Fitting a nanobody to a Bdellovibrio cytochrome c domain

A surface made largely of small residues, methionines and exposed loop backbone offers few charges to pair with, so a binder must rely on close fit and well-placed hydrogen bonds. That is the problem at this site on a cytochrome c domain-containing protein from Bdellovibrio. All structures and outcomes here are computed predictions, and none has been checked by experiment.

Target: MKQHRAILSTLGLLLILCAPTTHAEMPPSTPARIEAGKALYQKNCLACHGEKGDGAGPAGKMMKPKPRDFKHATFVNGDKPENVLKTIGDGIPGTAMAPFKTLSEDERASLAYYVLFLKNGK

Starting nanobody: EVQLVESGGGLVQAGGSLRLSCVASGILLDGHPLAWYRQPPGNERDWVATIVGSGTNYADSVKGRFTVSRDNAKNTLYLQMNSLEPEDTATYYCWDITEVIWGQGTLVTVSS

Predicted starting complex, target first:
């Protein structure tokens, strides 16, 4: 038996293309998701961004640069839910807004919707 | 009572290294956004670094030279400062963002 050549020639190489997992779609915005986002916001964001998202939280008053005022400032990375989710996860380089990687993607999605709720005044 | 106590400051030559510690009592730091700030002589406090869980950000002036970390078992926040420059001279403060409390500060002097 020609052990090495016969096996290599007749056996197909299975190329397993391992595509990276992507976060293709946001979960739906629901009242429950916004309420979950509010609770997470109070724990993680309010001290800096303030109860109303105006950047004037008790910690935020002393920060440089000041935390974003969601209603009046431009969202540098975009103001769609997926953009805000990504910003929460990645942080904003060179600023005190660090990546919130210990929050799950689902939690960050809930936060993103609540941030937009504060931005839009509803 | 809740306290943050910074230590590890001192006089160091330019190019040298220091490691600052911030030990908390009365609260657990685990799960809290934490930051280091510094106040150069005659100036306002400037942000240095933030850590949230494993996520970190740095001011451009210290990026690549300073590393923030935490040890939850010791309830301690650290700042490793390498390649120190005279412009790094300041009183360094740790800050628990959730509790909105500061430490007392530790002075770092970098001589040229």
């Amino acid at each position: 038996m020609k052990q090495h050549r016969a096996i290599l020639s007749t056996l197909g190489l299975l190329l397993i293309l391992c595509a990276p997992t992507t976060h293709a779609e946001m979960p739906p915005s629901t009242p429950a998701r916004i309420e979950a986002g509010k609770a997470l916001y109070q724990k993680n964001c309010l001290a800096c961004h303030g109860e109303k998202g105006d950047g004037a939280g008790p910690a935020g008053k002393m920060m440089k640069p000041k935390p974003r005022d969601f209603k009046h400032a431009t969202f540098v990375n975009g103001d769609k839910p997926e953009n805000v989710l990504k910003t929460i996860g990645d942080g904003i380089p060179g600023t005190a807004m660090a990546p919130f990687k210990t929050l799950s993607e689902d939690e960050r999605a809930s936060l993103a919707y609540y941030v937009l709720f504060l931005k839009n005044g509803k | 009572e809740v306290q943050l106590v910074e230590s590890g400051g001192g006089l160091v030559q330019a190019g040298g290294s220091l490691r600052l510690s911030c030990v908390a009592s009365g609260i657990l730091l685990d799960g809290h956004p934490l930051a280091w700030y510094r106040q150069p002589p005659g100036n306002e406090r400037d942000w240095v670094a933030t850590i949230v869980g494993s996520g970190t950000n740095y001011a451009d002036s210290v990026k690549g030279r300073f590393t923030v970390s935490r040890d939850n078992a010791k309830n301690t926040l650290y700042l490793q400062m390498n390649s120190l420059e005279p412009e790094d001279t300041a009183t360094y403060y740790c800050w628990d963002i959730t509790e909105v409390i500061w430490g007392q500060g530790t002075l770092v002097t970098v001589s040229s």

Numbering runs sequentially along each chain, without an antibody scheme. Each round alters the parent sequence, the best design so far.

Q: What do N57Y and I97V do together? The binder's N57, in CDR2, hydrogen-bonds to the backbone of target I92, T95 and M97 and rests against A98. Its I97, in CDR3, grazes target A47, C48 and A59.

A: The calculation strongly disfavors the pair and finds no reliable placement for the nanobody. Tyrosine probably cannot reproduce asparagine's hydrogen bonds, though this round cannot separate the swaps.

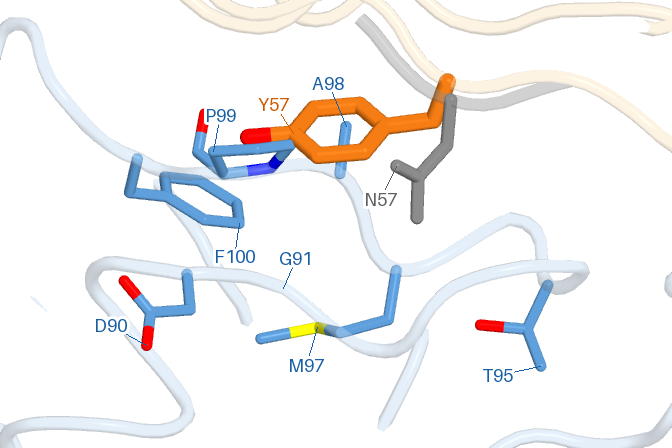
N57Y overlaid on the parent's pose near target T95, M97 and A98, with the old side chain gray, the new one orange and target residues blue. These views use one predicted model apiece and draw its polar contacts as dashes; the text follows the consensus of the predictions, so the two can differ.

Q: What about G55N, at a CDR2 glycine that skims target A98 and P99?

A: The calculation is indifferent, and the parent sequence stays. The asparagine meets target P99, and binder P33, Y37 and R45 gain contacts, without any net benefit.

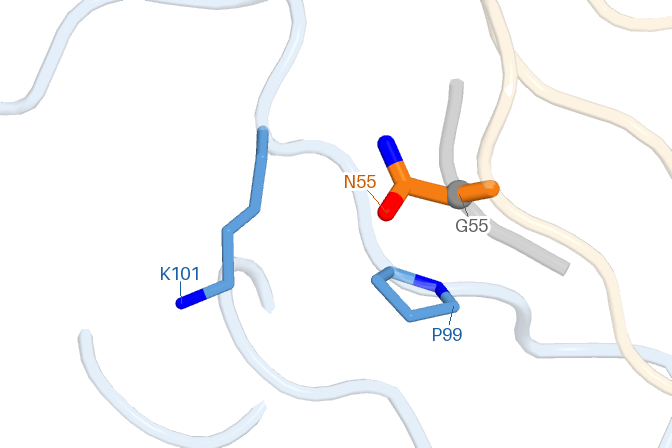
G55N beside target P99 and K101.

Q: How do G53R and T56N fare? In CDR2, the glycine brushes target T102 and the threonine brushes target A98 and P99.

A: They are heavily disfavored, leaving no trustworthy model of the complex. Arginine may crowd a turn suited to glycine, but either swap could be responsible.

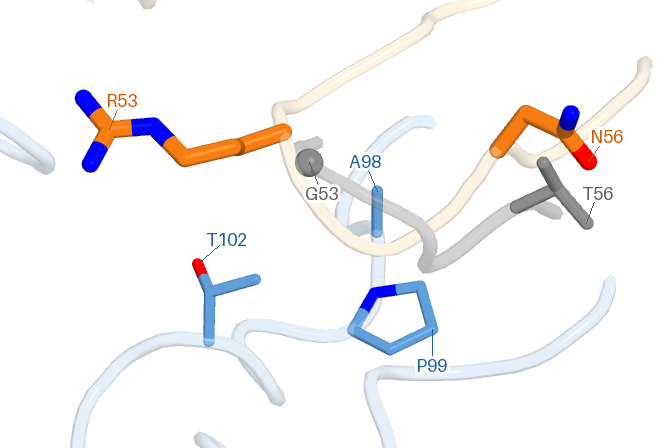
G53R and T56N near target A98, P99 and T102.

Q: What happens with N57D, at the asparagine bonded to the target's loop backbone?

A: It is strongly disfavored, with no dependable pose. Aspartate is nearly the same shape, but it is charged and lacks the amide's hydrogen-bond donor, which the target's backbone carbonyls probably need.

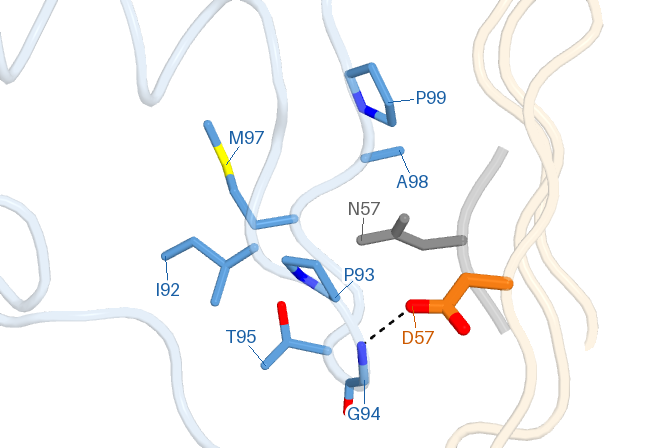
N57D beside target I92, T95 and M97.

Q: And T50K? This CDR2 threonine hydrogen-bonds to the backbone of target A96 and lies against A96 and A98.

A: The calculation disfavors it by a wide margin and cannot place the binder with confidence. A long, charged lysine likely has no room against these alanines.

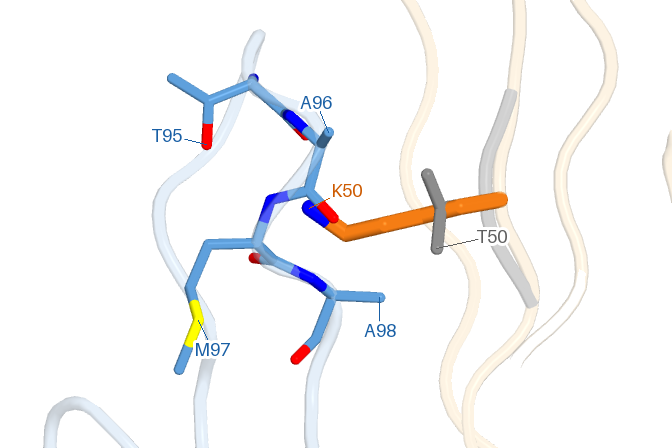
T50K overlaid on the parent's pose near target T95, A96, M97 and A98.

Q: What comes of pairing N57Y with I97L, changing both the backbone-bonding asparagine and the isoleucine near target C48?

A: This combination is strongly disfavored, and its pose is uncertain. Loss of the binder's N57 is the likely cause, given the result with aspartate.

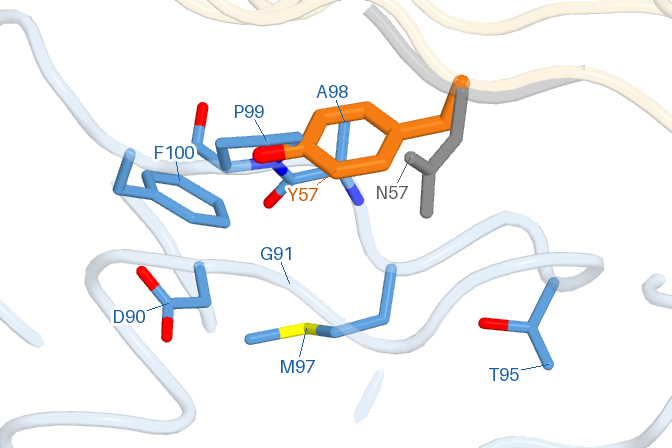
N57Y overlaid on the parent's pose near target T95, M97, A98 and P99.

Q: What does I97L do alone, where isoleucine only just reaches target A47, C48 and A59?

A: It is strongly favored and enters the parent sequence. Leucine settles against target C48. Binder P33 gains target F100, while binder Y37 bonds to the backbone of target A59 and meets target M62, which binder W102 releases. Moving the side chain's branch outward seems to improve the fit in this background.

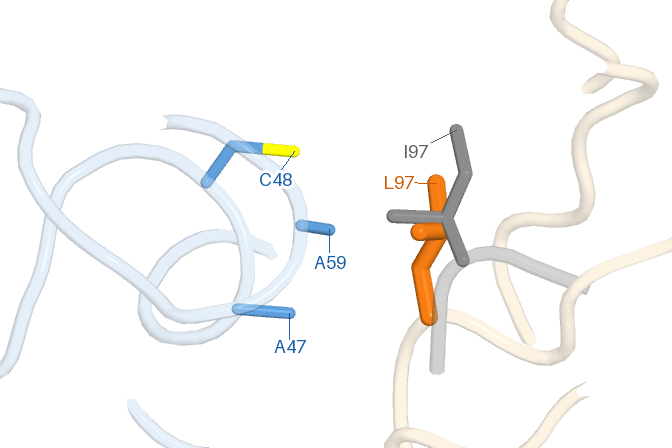
I97L beside target A47, C48 and A59.

Q: How does L97V compare, replacing the leucine that rests on target C48?

A: The calculation sharply disfavors it. Valine only skims target K43, N44 and A47, and target M62 trades binder W95 for W102. Valine is probably too short to fill the space.

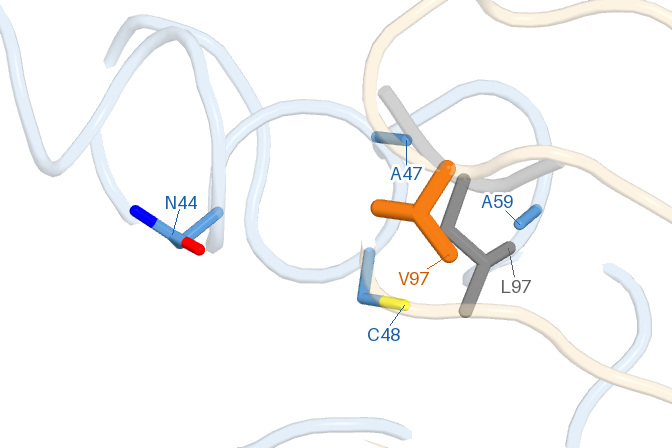
L97V near target N44, A47, C48 and A59.

Q: What about V52I with L97F? The CDR2 valine touches target F100, and the leucine touches target C48.

A: The pair is disfavored. Isoleucine adds target A98 and phenylalanine adds target A59, but binder P33 loses target F100 and binder Y37 loses its hydrogen bond and its contact with target M62. Extra bulk at either position may displace these neighbors.

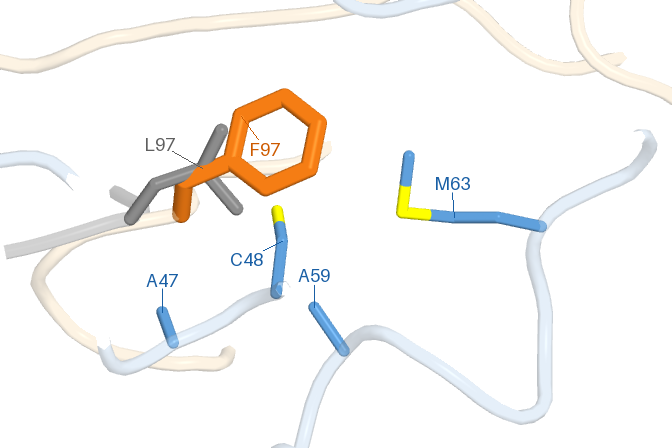
L97F near target A47, C48, A59 and M63.

Q: What is the effect of P33I, at a CDR1 proline lying against target N44 and F100?

A: Favored by the calculation, it is carried forward. Isoleucine keeps target F100, binder V52 gains target A98, and binder L97 and V100 gain target A59, although binder Y37 loses its contacts. The swap may let the nonpolar surfaces seat better overall.

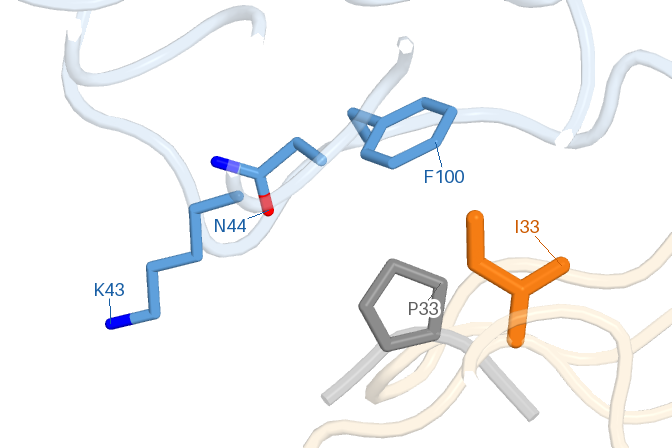
P33I near target K43, N44 and F100.

Q: And S54D, where the CDR2 serine grazes target K101 and T102?

A: It is neither favored nor disfavored, and is not kept. Aspartate only brushes target T102 and forms no salt bridge with target K101, suggesting that it faces mostly solvent.

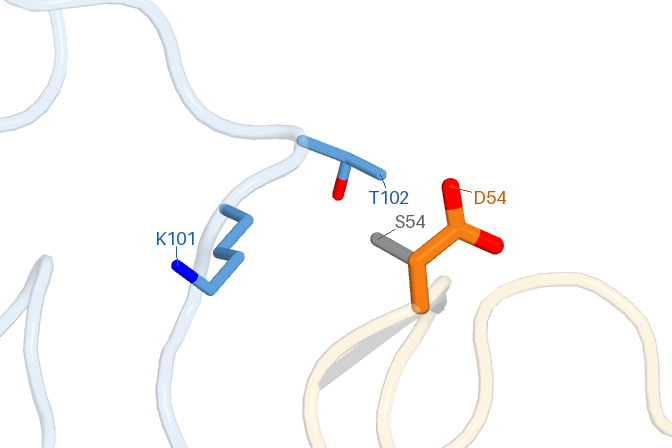
S54D beside target K101 and T102.

Q: What does G55I do at the glycine lightly touching target A98 and P99?

A: The calculation disfavors it. Isoleucine reaches target P99 and K101, and binder I33 gains target N44, but binder V52 and L97 lose target A98 and A59, respectively. Since asparagine is tolerated here, the trouble may be branching close to the backbone.

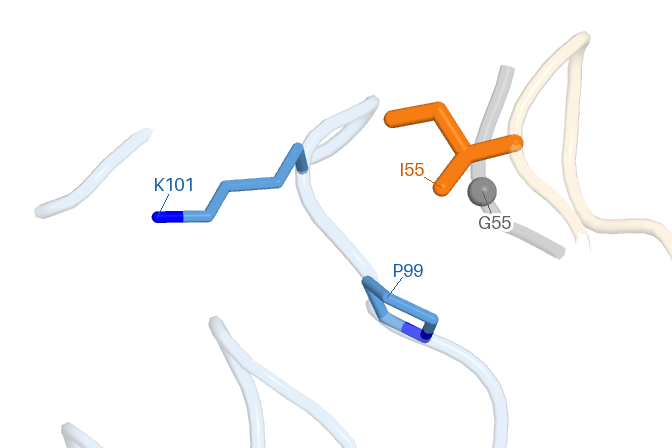
G55I beside target P99 and K101.

Q: How does N57Y fare alone, replacing the asparagine bonded to target I92, T95 and M97?

A: It is heavily disfavored, and no reliable pose emerges. Tyrosine thus does harm without a second swap, and both replacements tried point to a need for a compact, neutral amide.

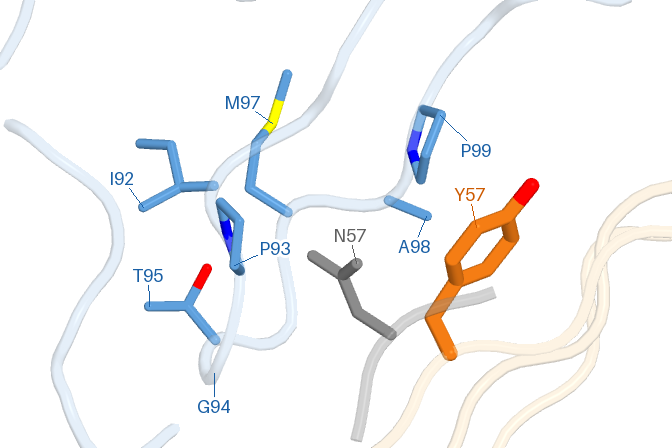
N57Y near target I92, T95, M97 and A98.

Q: What follows from Y58F with L97I? The CDR2 tyrosine skims target G94, while the leucine now contacts target C48, A59 and M63.

A: The calculation favors the pair, and both swaps join the parent sequence. Phenylalanine still just skims target G94, and isoleucine touches the target more lightly than leucine. Binder W95 gains target A59 and M63, and binder V100 gains target M62 as binder W102 loses it. Neither swap can take sole credit, and the contacts do not clearly explain why isoleucine now fares well.

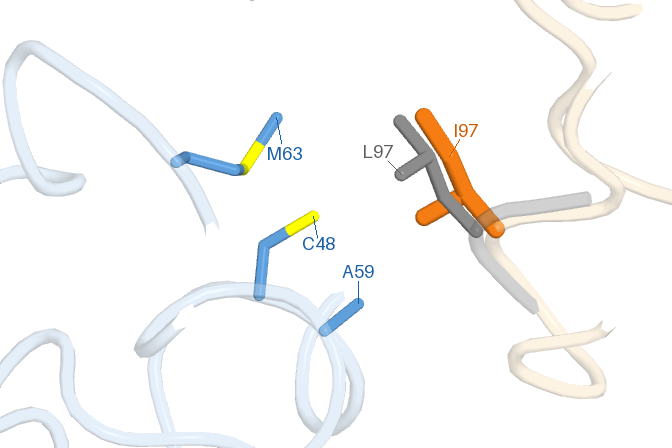
L97I near target C48, A59 and M63.

Q: What about V52D, at the valine resting against target A98 and F100?

A: It is strongly disfavored. Aspartate keeps target F100 but loses A98, and burying a charge against this nonpolar patch is probably costly.

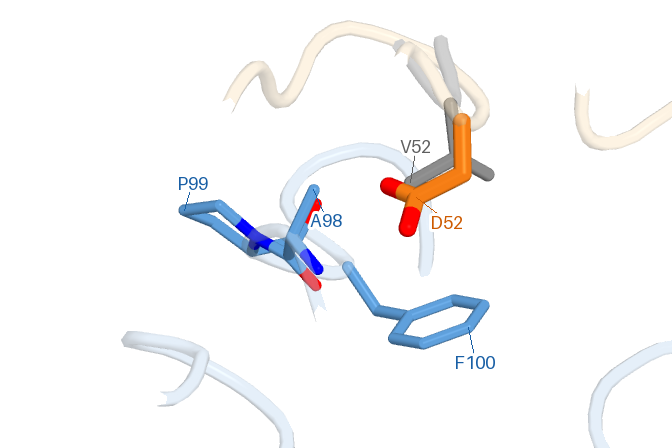
V52D near target A98, P99 and F100.

Q: What does T56A do, where threonine brushes target A98 and P99?

A: The calculation shows no real preference, so threonine stays. Alanine makes the same faint contacts, suggesting that this side chain contributes little.

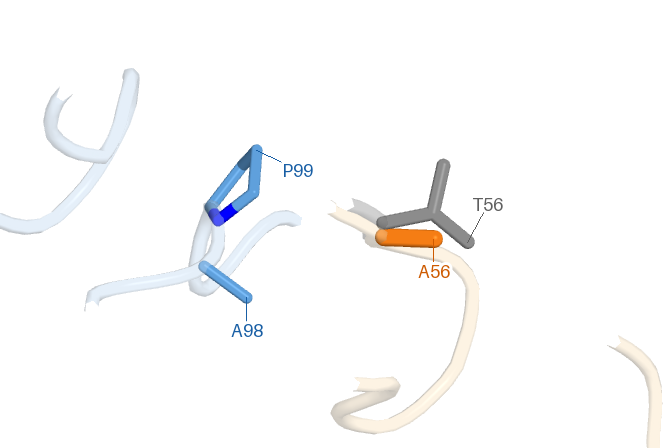
T56A beside target A98 and P99.

The best design carries P33I and Y58F, with position 97 back at isoleucine. It is strongly favored over the start, and its interface is predicted with confidence.

Best design: EVQLVESGGGLVQAGGSLRLSCVASGILLDGHILAWYRQPPGNERDWVATIVGSGTNFADSVKGRFTVSRDNAKNTLYLQMNSLEPEDTATYYCWDITEVIWGQGTLVTVSS

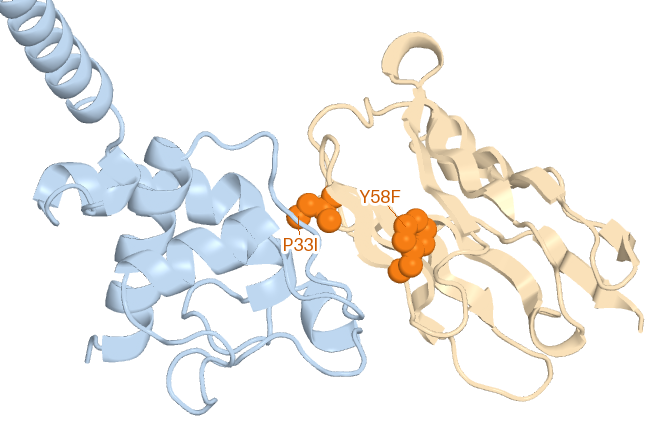
The whole final complex, with the target pale blue, the binder pale orange, and the side chains from P33I and Y58F as orange spheres.

Against this target, the predictions favor short polar side chains that bond to the loop backbone: asparagine at binder position 57 for target I92, T95 and M97, and threonine at binder position 50 for target A96. Around them they favor nonpolar packing, with binder I33 and V52 on target F100, and binder W95 and V100 across target P58, A59, M62 and M63. Binder W47 covers target G94 to A96, and binder E44 forms a salt bridge with target K64, though these two binder residues, like W95 and V100, are never varied.

On the binder, position 97 suits leucine or isoleucine depending on its surroundings, with isoleucine appearing alongside I33 and F58 in the best design. Positions 54 to 56 tolerate some modest swaps without gain. The predictions argue against tyrosine or aspartate at 57, lysine at 50, aspartate at 52, valine at 97, isoleucine at 55, and the pairs G53R with T56N and V52I with L97F.